# Designing a minibinder against an Omp19 domain protein

The target is an alkaline proteinase inhibitor/outer membrane lipoprotein Omp19 domain-containing protein from Methylobacteriaceae.

Target sequence: MVATGRSSVVGSWNATDAAGSCKVSLSSTPSLDLYKASAAGCGNKDLAKVSAWDFRDGEVYLYQPGGTVTARLRQAGGGLEGALSKSGAQLSMAR

Starting minibinder: SSQSSSSAEDLKELIELYRQQLIYLDRNEDRLKRLKKKMGKSSNASMLDDLLRLNAERRERIKRKLREAEAAAAAAASSSASSSSSS

Co-folded model of the target and the binder:
């Protein structure tokens, strides 16, 4: 039950990519058509710009303020895995 | 108590934010289309199609929320007008 819904991914995550790791928070607070997110301490500049997220077809989408998708993350074993949209580099999030 | 929270002003702000986001989504759509033409037949074209589809879905969602906010603002204005009409 806790692994499949939007509410199950709300919270703080440790995001790891080629530039290092940082903290990404996914909030349940609505922001226009999405939900508020924030990123702290990220070395990747696109990841650092993340301000919103959405849950769609079992995947987490991270957005920048202009609507640019930073990453698409699939659920994998209680964590999130995917690729950064600009570079194609792997991004993993775990808590 | 809800009258004191200035619902009409909150809705006006929300409407402006939705309109601005639609402008961003239109610009983002144009950017993605140009990038797709530039990349042509590469495997990146498939990713750009996915992002275009996502952008269109967001645009439709925001249009719906904008209509809802505009309707709510019109209802609030009607409520004020009814007061003025002193029914």
């Amino acid at each position: 039950m806790v692994a499949t819904g939007r509410s199950s991914v709300v919270g703080s995550w440790n995001a790891t990519d080629a530039a290092g790791s940082c903290k990404v928070s996914l909030s349940s607070t609505p922001s226009l058509d999405l939900y508020k997110a924030s990123a702290a301490g990220c070395g990747n500049k696109d990841l650092a710009k993340v301000s919103a997220w959405d849950f769609r077809d079992g995947e987490v989408y991270l957005y920048q303020p202009g609507g640019t998708v930073t990453a698409r993350l699939r659920q994998a074993g209680g964590g999130l895995e995917g690729a950064l949209s600009k570079s194609g580099a792997q991004l993993s999030m775990a808590r | 108590s809800s009258q004191s929270s200035s619902s009409a002003e909150d809705l006006k702000e929300l409407i402006e934010l939705y309109r601005q986001q639609l402008i961003y989504l239109d610009r983002n759509e144009d950017r993605l289309k140009r990038l797709k033409k530039k990349m042509g037949k590469s495997s990146n074209a498939s990713m750009l199609d996915d992002l275009l589809r996502l952008n269109a879905e967001r645009r439709e969602r925001i249009k719906r929320k904008l209509r809802e906010a505009e309707a709510a603002a019109a209802a609030a204005a009607s409520s004020s007008a009814s007061s003025s009409s002193s029914s």

All structures and outcomes here are computed predictions that no experiment has tested.

## 1. L17E, L51Y and R58W

With binder mutations L17E, L51Y and R58W, predicted affinity falls sharply. In the starting design, L17 on helix 1 grazes target L32. On helix 2, L51 rests against target V69, while R58 forms a salt bridge with target D33 and touches L34. The mutant cannot be placed reliably. Tryptophan cannot replace arginine's charge, which may explain the loss.

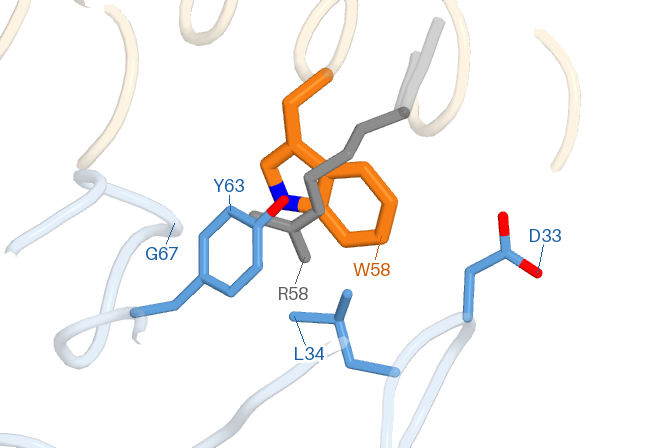
R58W near target D33, L34 and Y63, with the old side chain gray, the new one orange and target residues blue. Throughout, dashed lines are the polar contacts of just the one model drawn; some don't hold up in repeat predictions, and the text doesn't count them.

## 2. Y24D, L54H and I62V

Together, Y24D, L54H and I62V are predicted to be harmless. Binder positions 24 and 62 keep their contacts with target G66 and D33, respectively, despite smaller side chains. H54 lies against target R56, Y61 and Y63 as leucine did, and adds a hydrogen bond to Y63. With no net gain, the starting design remains the running best.

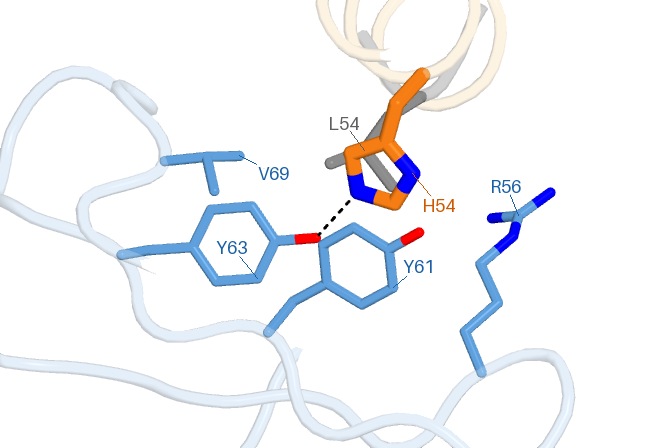
L54H with target R56, Y61, Y63 and V69.

## 3. Y24R, N28H and D50Q

The Y24R, N28H, D50Q mutant is a much poorer predicted binder, with no dependable pose. Binder Y24 and N28 originally face the target's G66–T68 loop, and D50 pairs with target R72. Neutral glutamine cannot keep that salt bridge, although the changes facing the loop could also contribute.

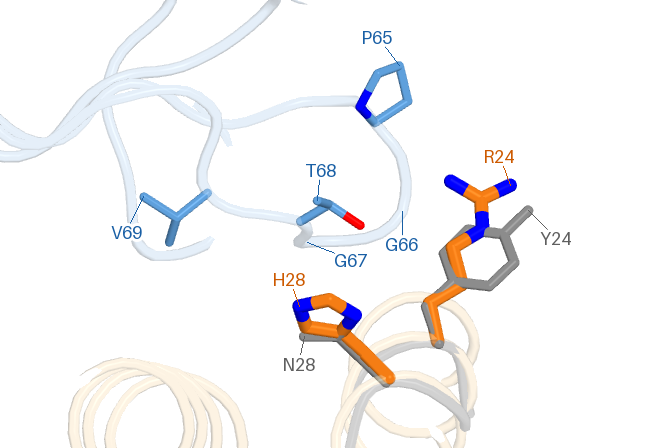
N28H and Y24R overlaid on the earlier pose, beside target P65 through V69.

## 4. R58K, R61K and K65R

Predicted binding is far weaker with R58K, R61K and K65R. All three helix 2 residues originally contact target D33, and binder R61 also forms a salt bridge with target D54. Every charge is preserved, yet the mutant's placement is uncertain. Lysine is shorter than arginine and offers fewer hydrogen bonds, suggesting that charge alone is insufficient here.

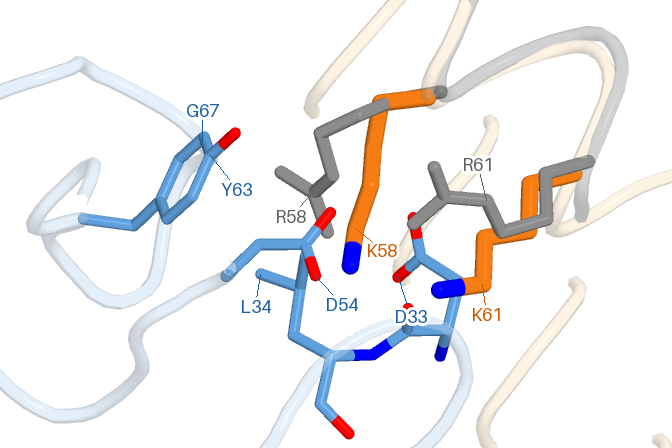
R58K and R61K overlaid on the earlier pose, near target D33, L34 and D54.

## 5. L14F, R31H and E57D

L14F, R31H and E57D leave predicted affinity about the same. The binder loses L14's glancing contact with target L32, R31's hydrogen bond to target T68 and E57's salt bridge with target R56. None of the replacements makes steady contact, so these interactions appear dispensable. The mutations are not kept.

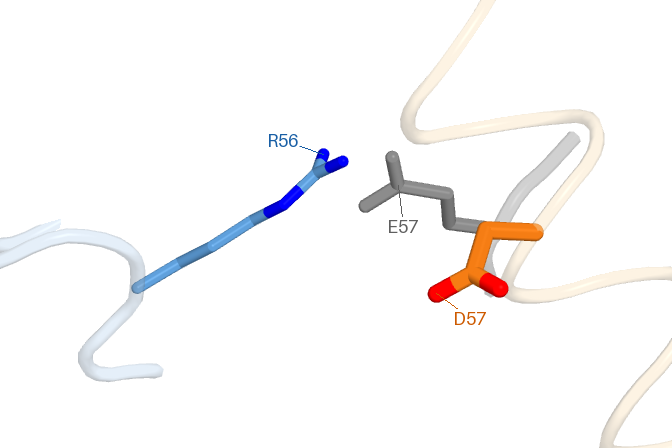
E57D beside target R56.

## 6. L14F, D50I and R61K

Combining L14F, D50I and R61K is expected to hurt badly, and no convincing complex emerges. Mutant 5 tolerates L14F, so suspicion falls on the other two. Isoleucine cannot pair with target R72, and lysine may not reproduce binder R61's bonds to target D33 and D54.

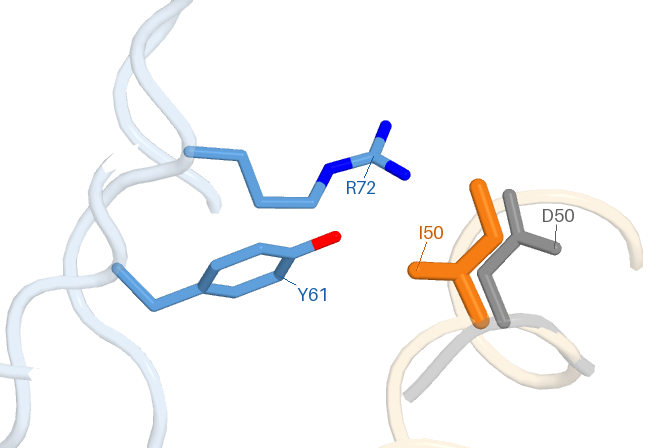
D50I overlaid on the earlier pose, near target Y61 and R72.

## 7. L17Q, Y24D and N28V

With L17Q, Y24D and N28V, predicted affinity rises. On helix 1, Q17 makes fuller contact with target L32 than leucine did, and D24 stays against target G66. V28 settles onto target G67, which asparagine only brushed. Glycine leaves the backbone exposed, so a compact nonpolar neighbor plausibly fits well. Binder L54 loses contact with target Y63. No mutation can be credited alone, and all three enter the running best.

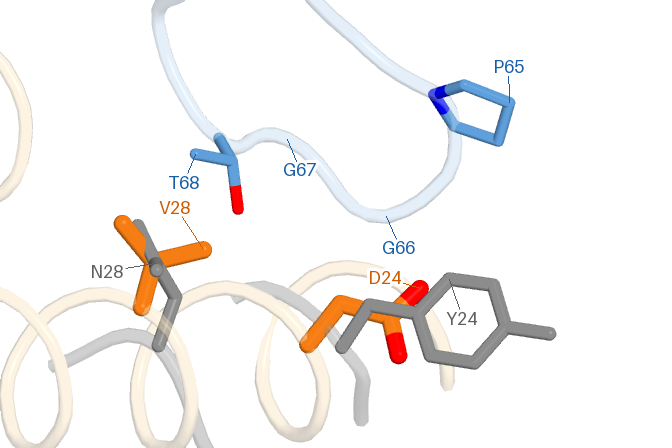
N28V and Y24D against target P65, G66, G67 and T68.

## 8. L35G, N44D and D50A

The L35G, N44D, D50A mutant has much weaker predicted binding than the new running best, and its pose is unresolved. Alanine removes the salt bridge to target R72. Binder N44 only skims target S85, K86 and G88, and L35 has no steady contact, but glycine at 35 could destabilize helix 1.

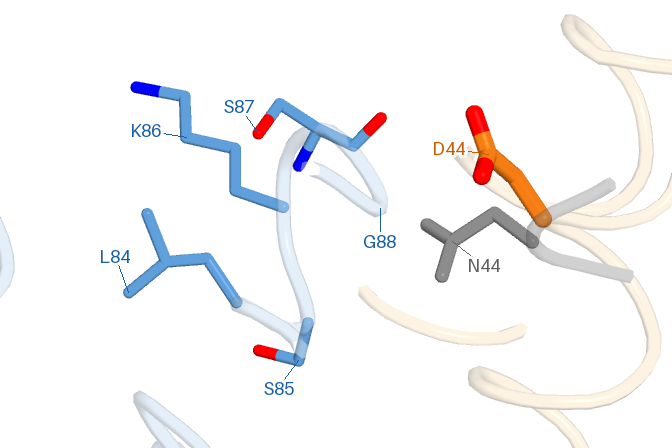
N44D overlaid on the earlier pose, beside target L84 through G88.

## 9. D24S, L48K and R58Y

D24S, L48K and R58Y are predicted to be very harmful together, leaving no reliable complex. Binder D24 touches target G66, while L48 makes no steady target contact. R58 pairs with target D33 and lies along L34 and Y63. Tyrosine could offer packing but no salt bridge, making it a likely contributor.

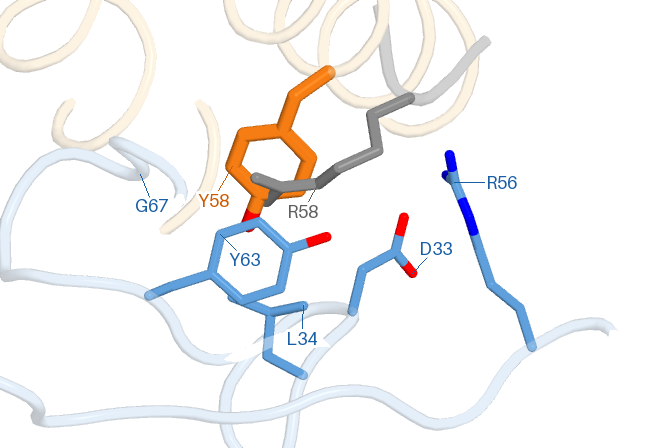
R58Y with target D33, L34, R56 and Y63.

## 10. D24E and E57V

Predicted binding is essentially unchanged by D24E and E57V. The longer acid at binder position 24 still meets target G66. E57 only grazes target R56 in the running best, and valine does likewise, again suggesting that this charge is unnecessary. Neither mutation is carried forward.

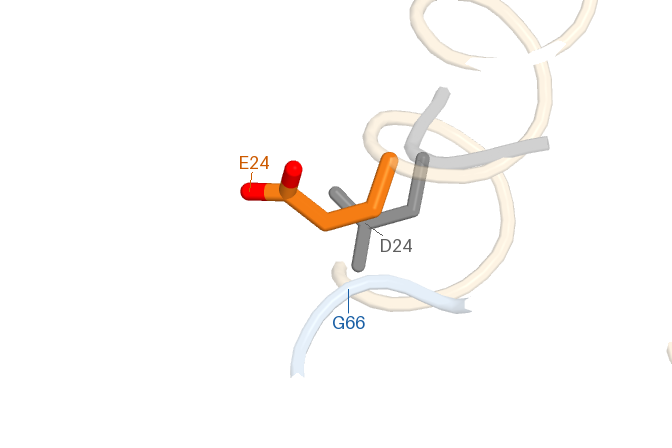
D24E beside target G66.

## 11. Q17N, L48K and L51A

Predicted affinity falls steeply with Q17N, L48K and L51A, and the binder has no well-defined position. Shortening Q17 and L51 may withdraw their packing against target L32 and V69, respectively. L48K also occurs in mutant 9 and might disturb the binder's own fold, so the cause remains ambiguous.

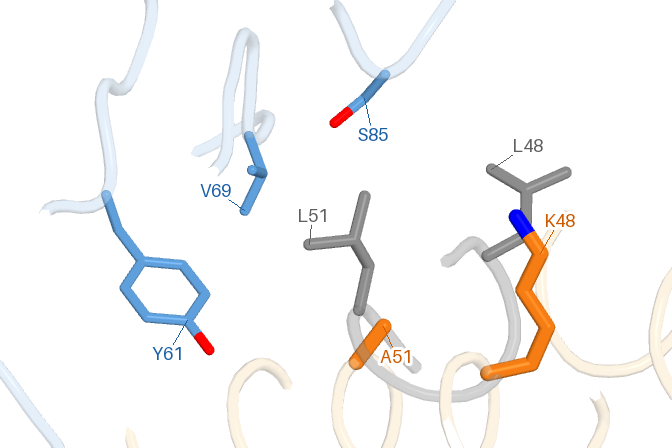
L51A and L48K near target Y61, V69 and S85.

## 12. D24Y, R31M and R58K

The D24Y, R31M, R58K mutant is a far poorer predicted binder and lacks a credible pose. D24Y restores the original residue facing target G66. R31M removes a hydrogen bond to target T68 that mutant 5 can spare. That leaves R58K as the main suspect, perhaps because lysine cannot match arginine's fit against target D33.

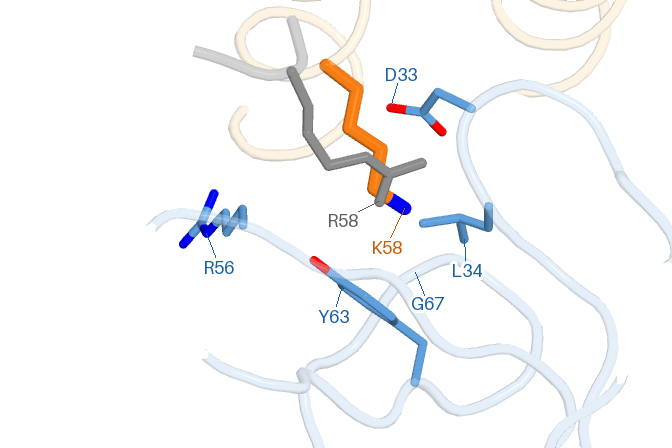
R58K with target D33, L34, R56 and Y63.

## 13. M47A, L54R and R58Q

M47A, L54R and R58Q together are expected to hurt severely. Alanine gives up binder M47's reach to target A83 and S85, and glutamine cannot keep the salt bridge to target D33. Arginine at 54 brings a positive charge to where leucine rests against target R56 and Y61. Any of these could explain why the mutant cannot be positioned reliably.

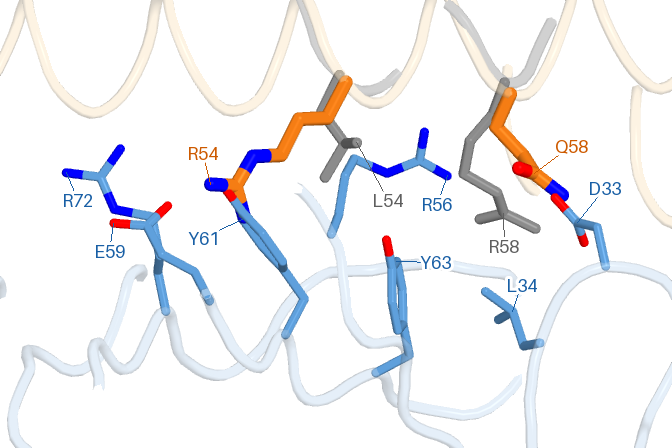
R58Q and L54R overlaid on the earlier pose, near target D33, R56, Y61 and Y63.

## 14. Q17Y and R61E

With Q17Y and R61E, predicted binding is much weaker and the pose is uncertain. In the running best, binder R61 sits near the like-charged target R56, so an acid might seem favorable. Glutamate could instead be repelled by target D33 and D54, R61's partners in the starting design. Alternatively, tyrosine may be too bulky where Q17 meets target L32.

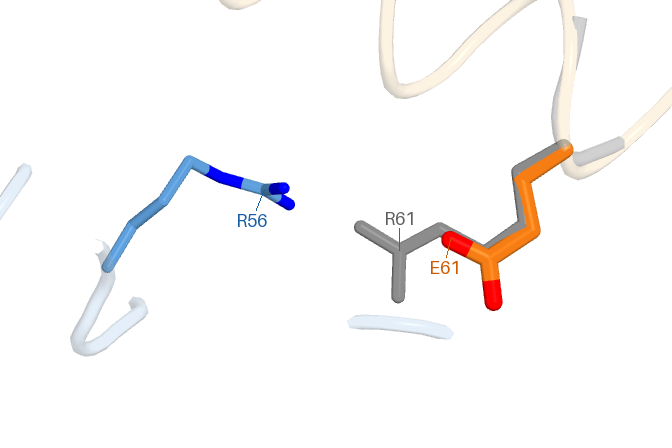
R61E overlaid on the earlier pose, beside target R56.

## 15. L35D and R61W

The pair L35D and R61W is predicted to be very harmful, giving no trustworthy complex. Binder L35 has no steady target contact, and tryptophan at 61 removes a possible repulsion with target R56, so the contacts do not explain the loss. Aspartate may weaken helix 1, or the large ring may fit poorly.

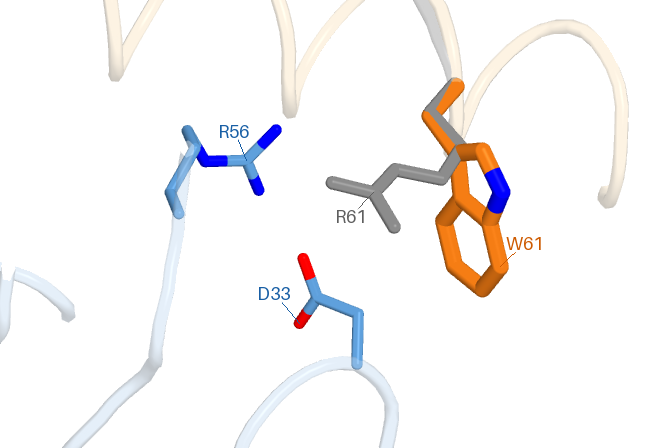
R61W overlaid on the earlier pose, near target D33 and R56.

## 16. M39Y, E57D and R58L

Predicted affinity falls a long way with M39Y, E57D and R58L, and no clear binding mode remains. Binder M39 makes no steady target contact, and mutant 5 tolerates E57D near target R56. The likeliest cause is leucine at 58, which cannot pair with target D33.

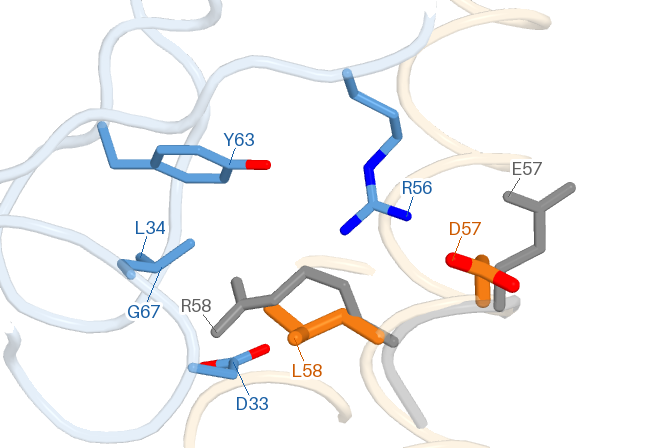
R58L and E57D overlaid on the earlier pose, near target D33, L34 and R56.

## 17. R31D and L54H

R31D and L54H are expected to help. D31 gives up the hydrogen bond to target T68, while H54 keeps leucine's packing on target R56 and Y61 and gains a hydrogen bond to Y63. Binder R58 loses contact with Y63, and binder E57 now approaches the like-charged target D57.

Histidine's flat, polar ring seems suited to this tyrosine-rich strand. However, the same bond brings no net gain in mutant 2, so R31D or the surrounding sequence may matter. Both mutations join the running best.

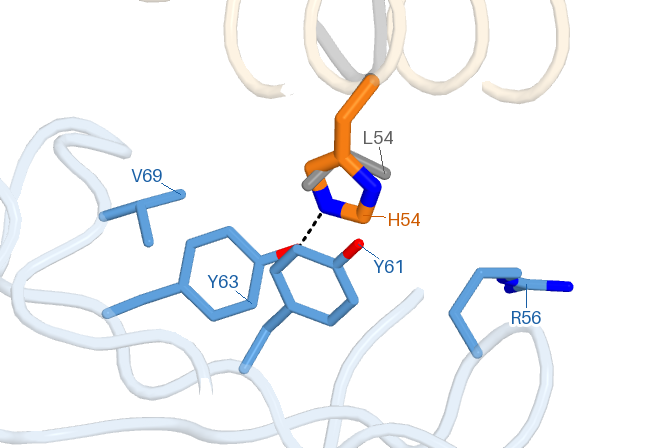
L54H with target R56, Y61, Y63 and V69.

## 18. I62V, K65R and S87D

The I62V, K65R, S87D mutant is a better predicted binder. V62 and R65 maintain contact with target D33, and arginine adds a hydrogen bond to the backbone of target L32. Binder Q21 gains a hydrogen bond to D33, while V28 loses a contact with target T68. Binder position 87, in the terminal loop, makes no steady contact before or after.

The added bonds may explain the gain, which also suggests that mutant 4 suffers from its lysines rather than K65R. All three mutations are kept.

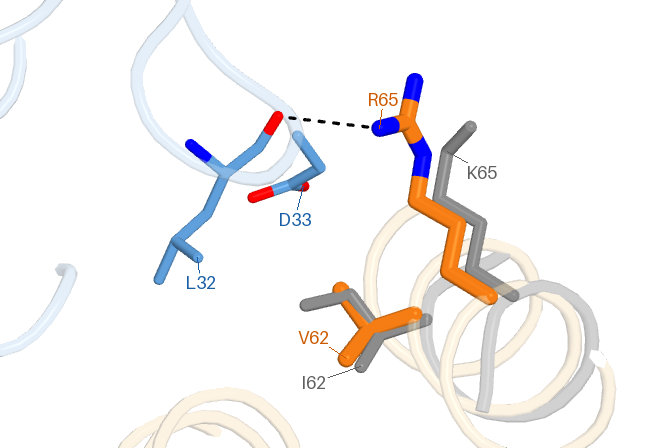
K65R and I62V beside target L32 and D33.

## 19. Q21T, M39H and N44H

Predicted binding is stronger with Q21T, M39H and N44H. T21 loses glutamine's bond to target D33 and only brushes L32. H39, replacing a methionine without steady contact, hydrogen bonds to the backbone of target K86 and touches S87. H44 turns asparagine's glancing contacts into hydrogen bonds to the backbone of target S85 and G88, with packing on S85, S87 and G88. Binder M47 also gains contact with target R72, and L51 with target S85.

Engaging this loop plausibly outweighs the loss at 21, and all three mutations are retained.

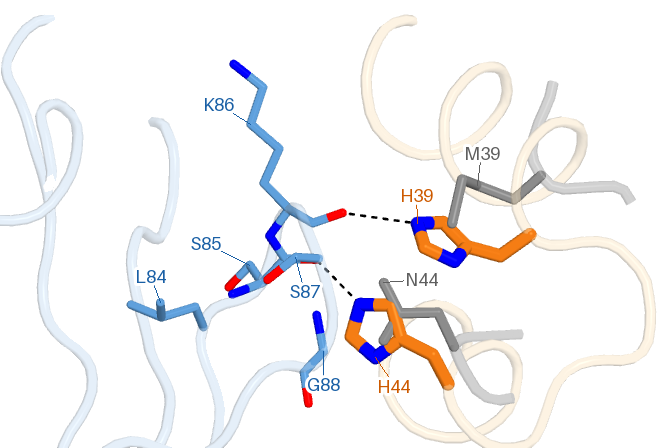
N44H and M39H against target L84 through G88.

## What the predictions favor

Mutant 19 is the best design overall, with far stronger predicted binding than the start and a confidently modelled interface.

Final sequence: SSQSSSSAEDLKELIEQYRQTLIDLDRVEDDLKRLKKKHGKSSHASMLDDLLRHNAERRERVKRRLREAEAAAAAAASSSASSSSSD

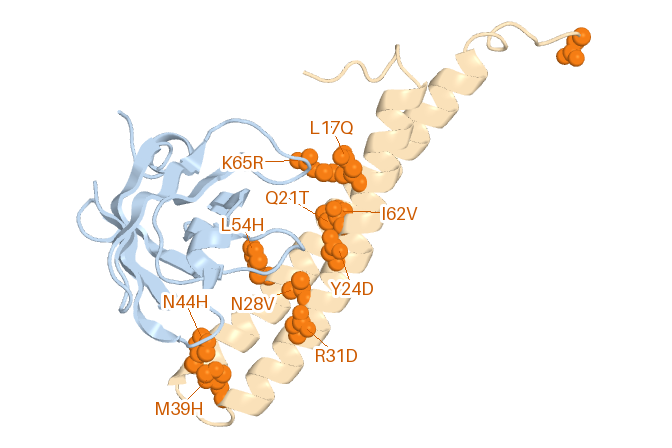
The final complex, with the target pale blue, the binder pale orange and side chains that differ from the start as orange spheres.

The predictions favor two salt bridges from helix 2: binder R58 to target D33, and binder D50 to target R72. Every mutant replacing either is a much poorer predicted binder, as is every mutant replacing R61, though none changes these residues alone. Between the bridges, the favored side chains are nonpolar M47 and L51, covering target A83, V69 and S85, and H54, which packs on target R56 and Y61 and bonds to Y63.

Around this core, the target's loops accept both packing and backbone hydrogen bonds. Binder Q17, Y18 and R65 meet target L32, V62 touches D33, compact D24 and V28 lie against G66 and G67, and H39 and H44 bond to the S85–G88 loop. Binder positions 31 and 57 appear tolerant.

The predictions argue against removing the acid at binder position 50 or replacing arginine at 58 or 61, even with lysine. More tentatively, they discourage alanine or tyrosine at 51, arginine at 54, and giving up the leucines at 35 and 48.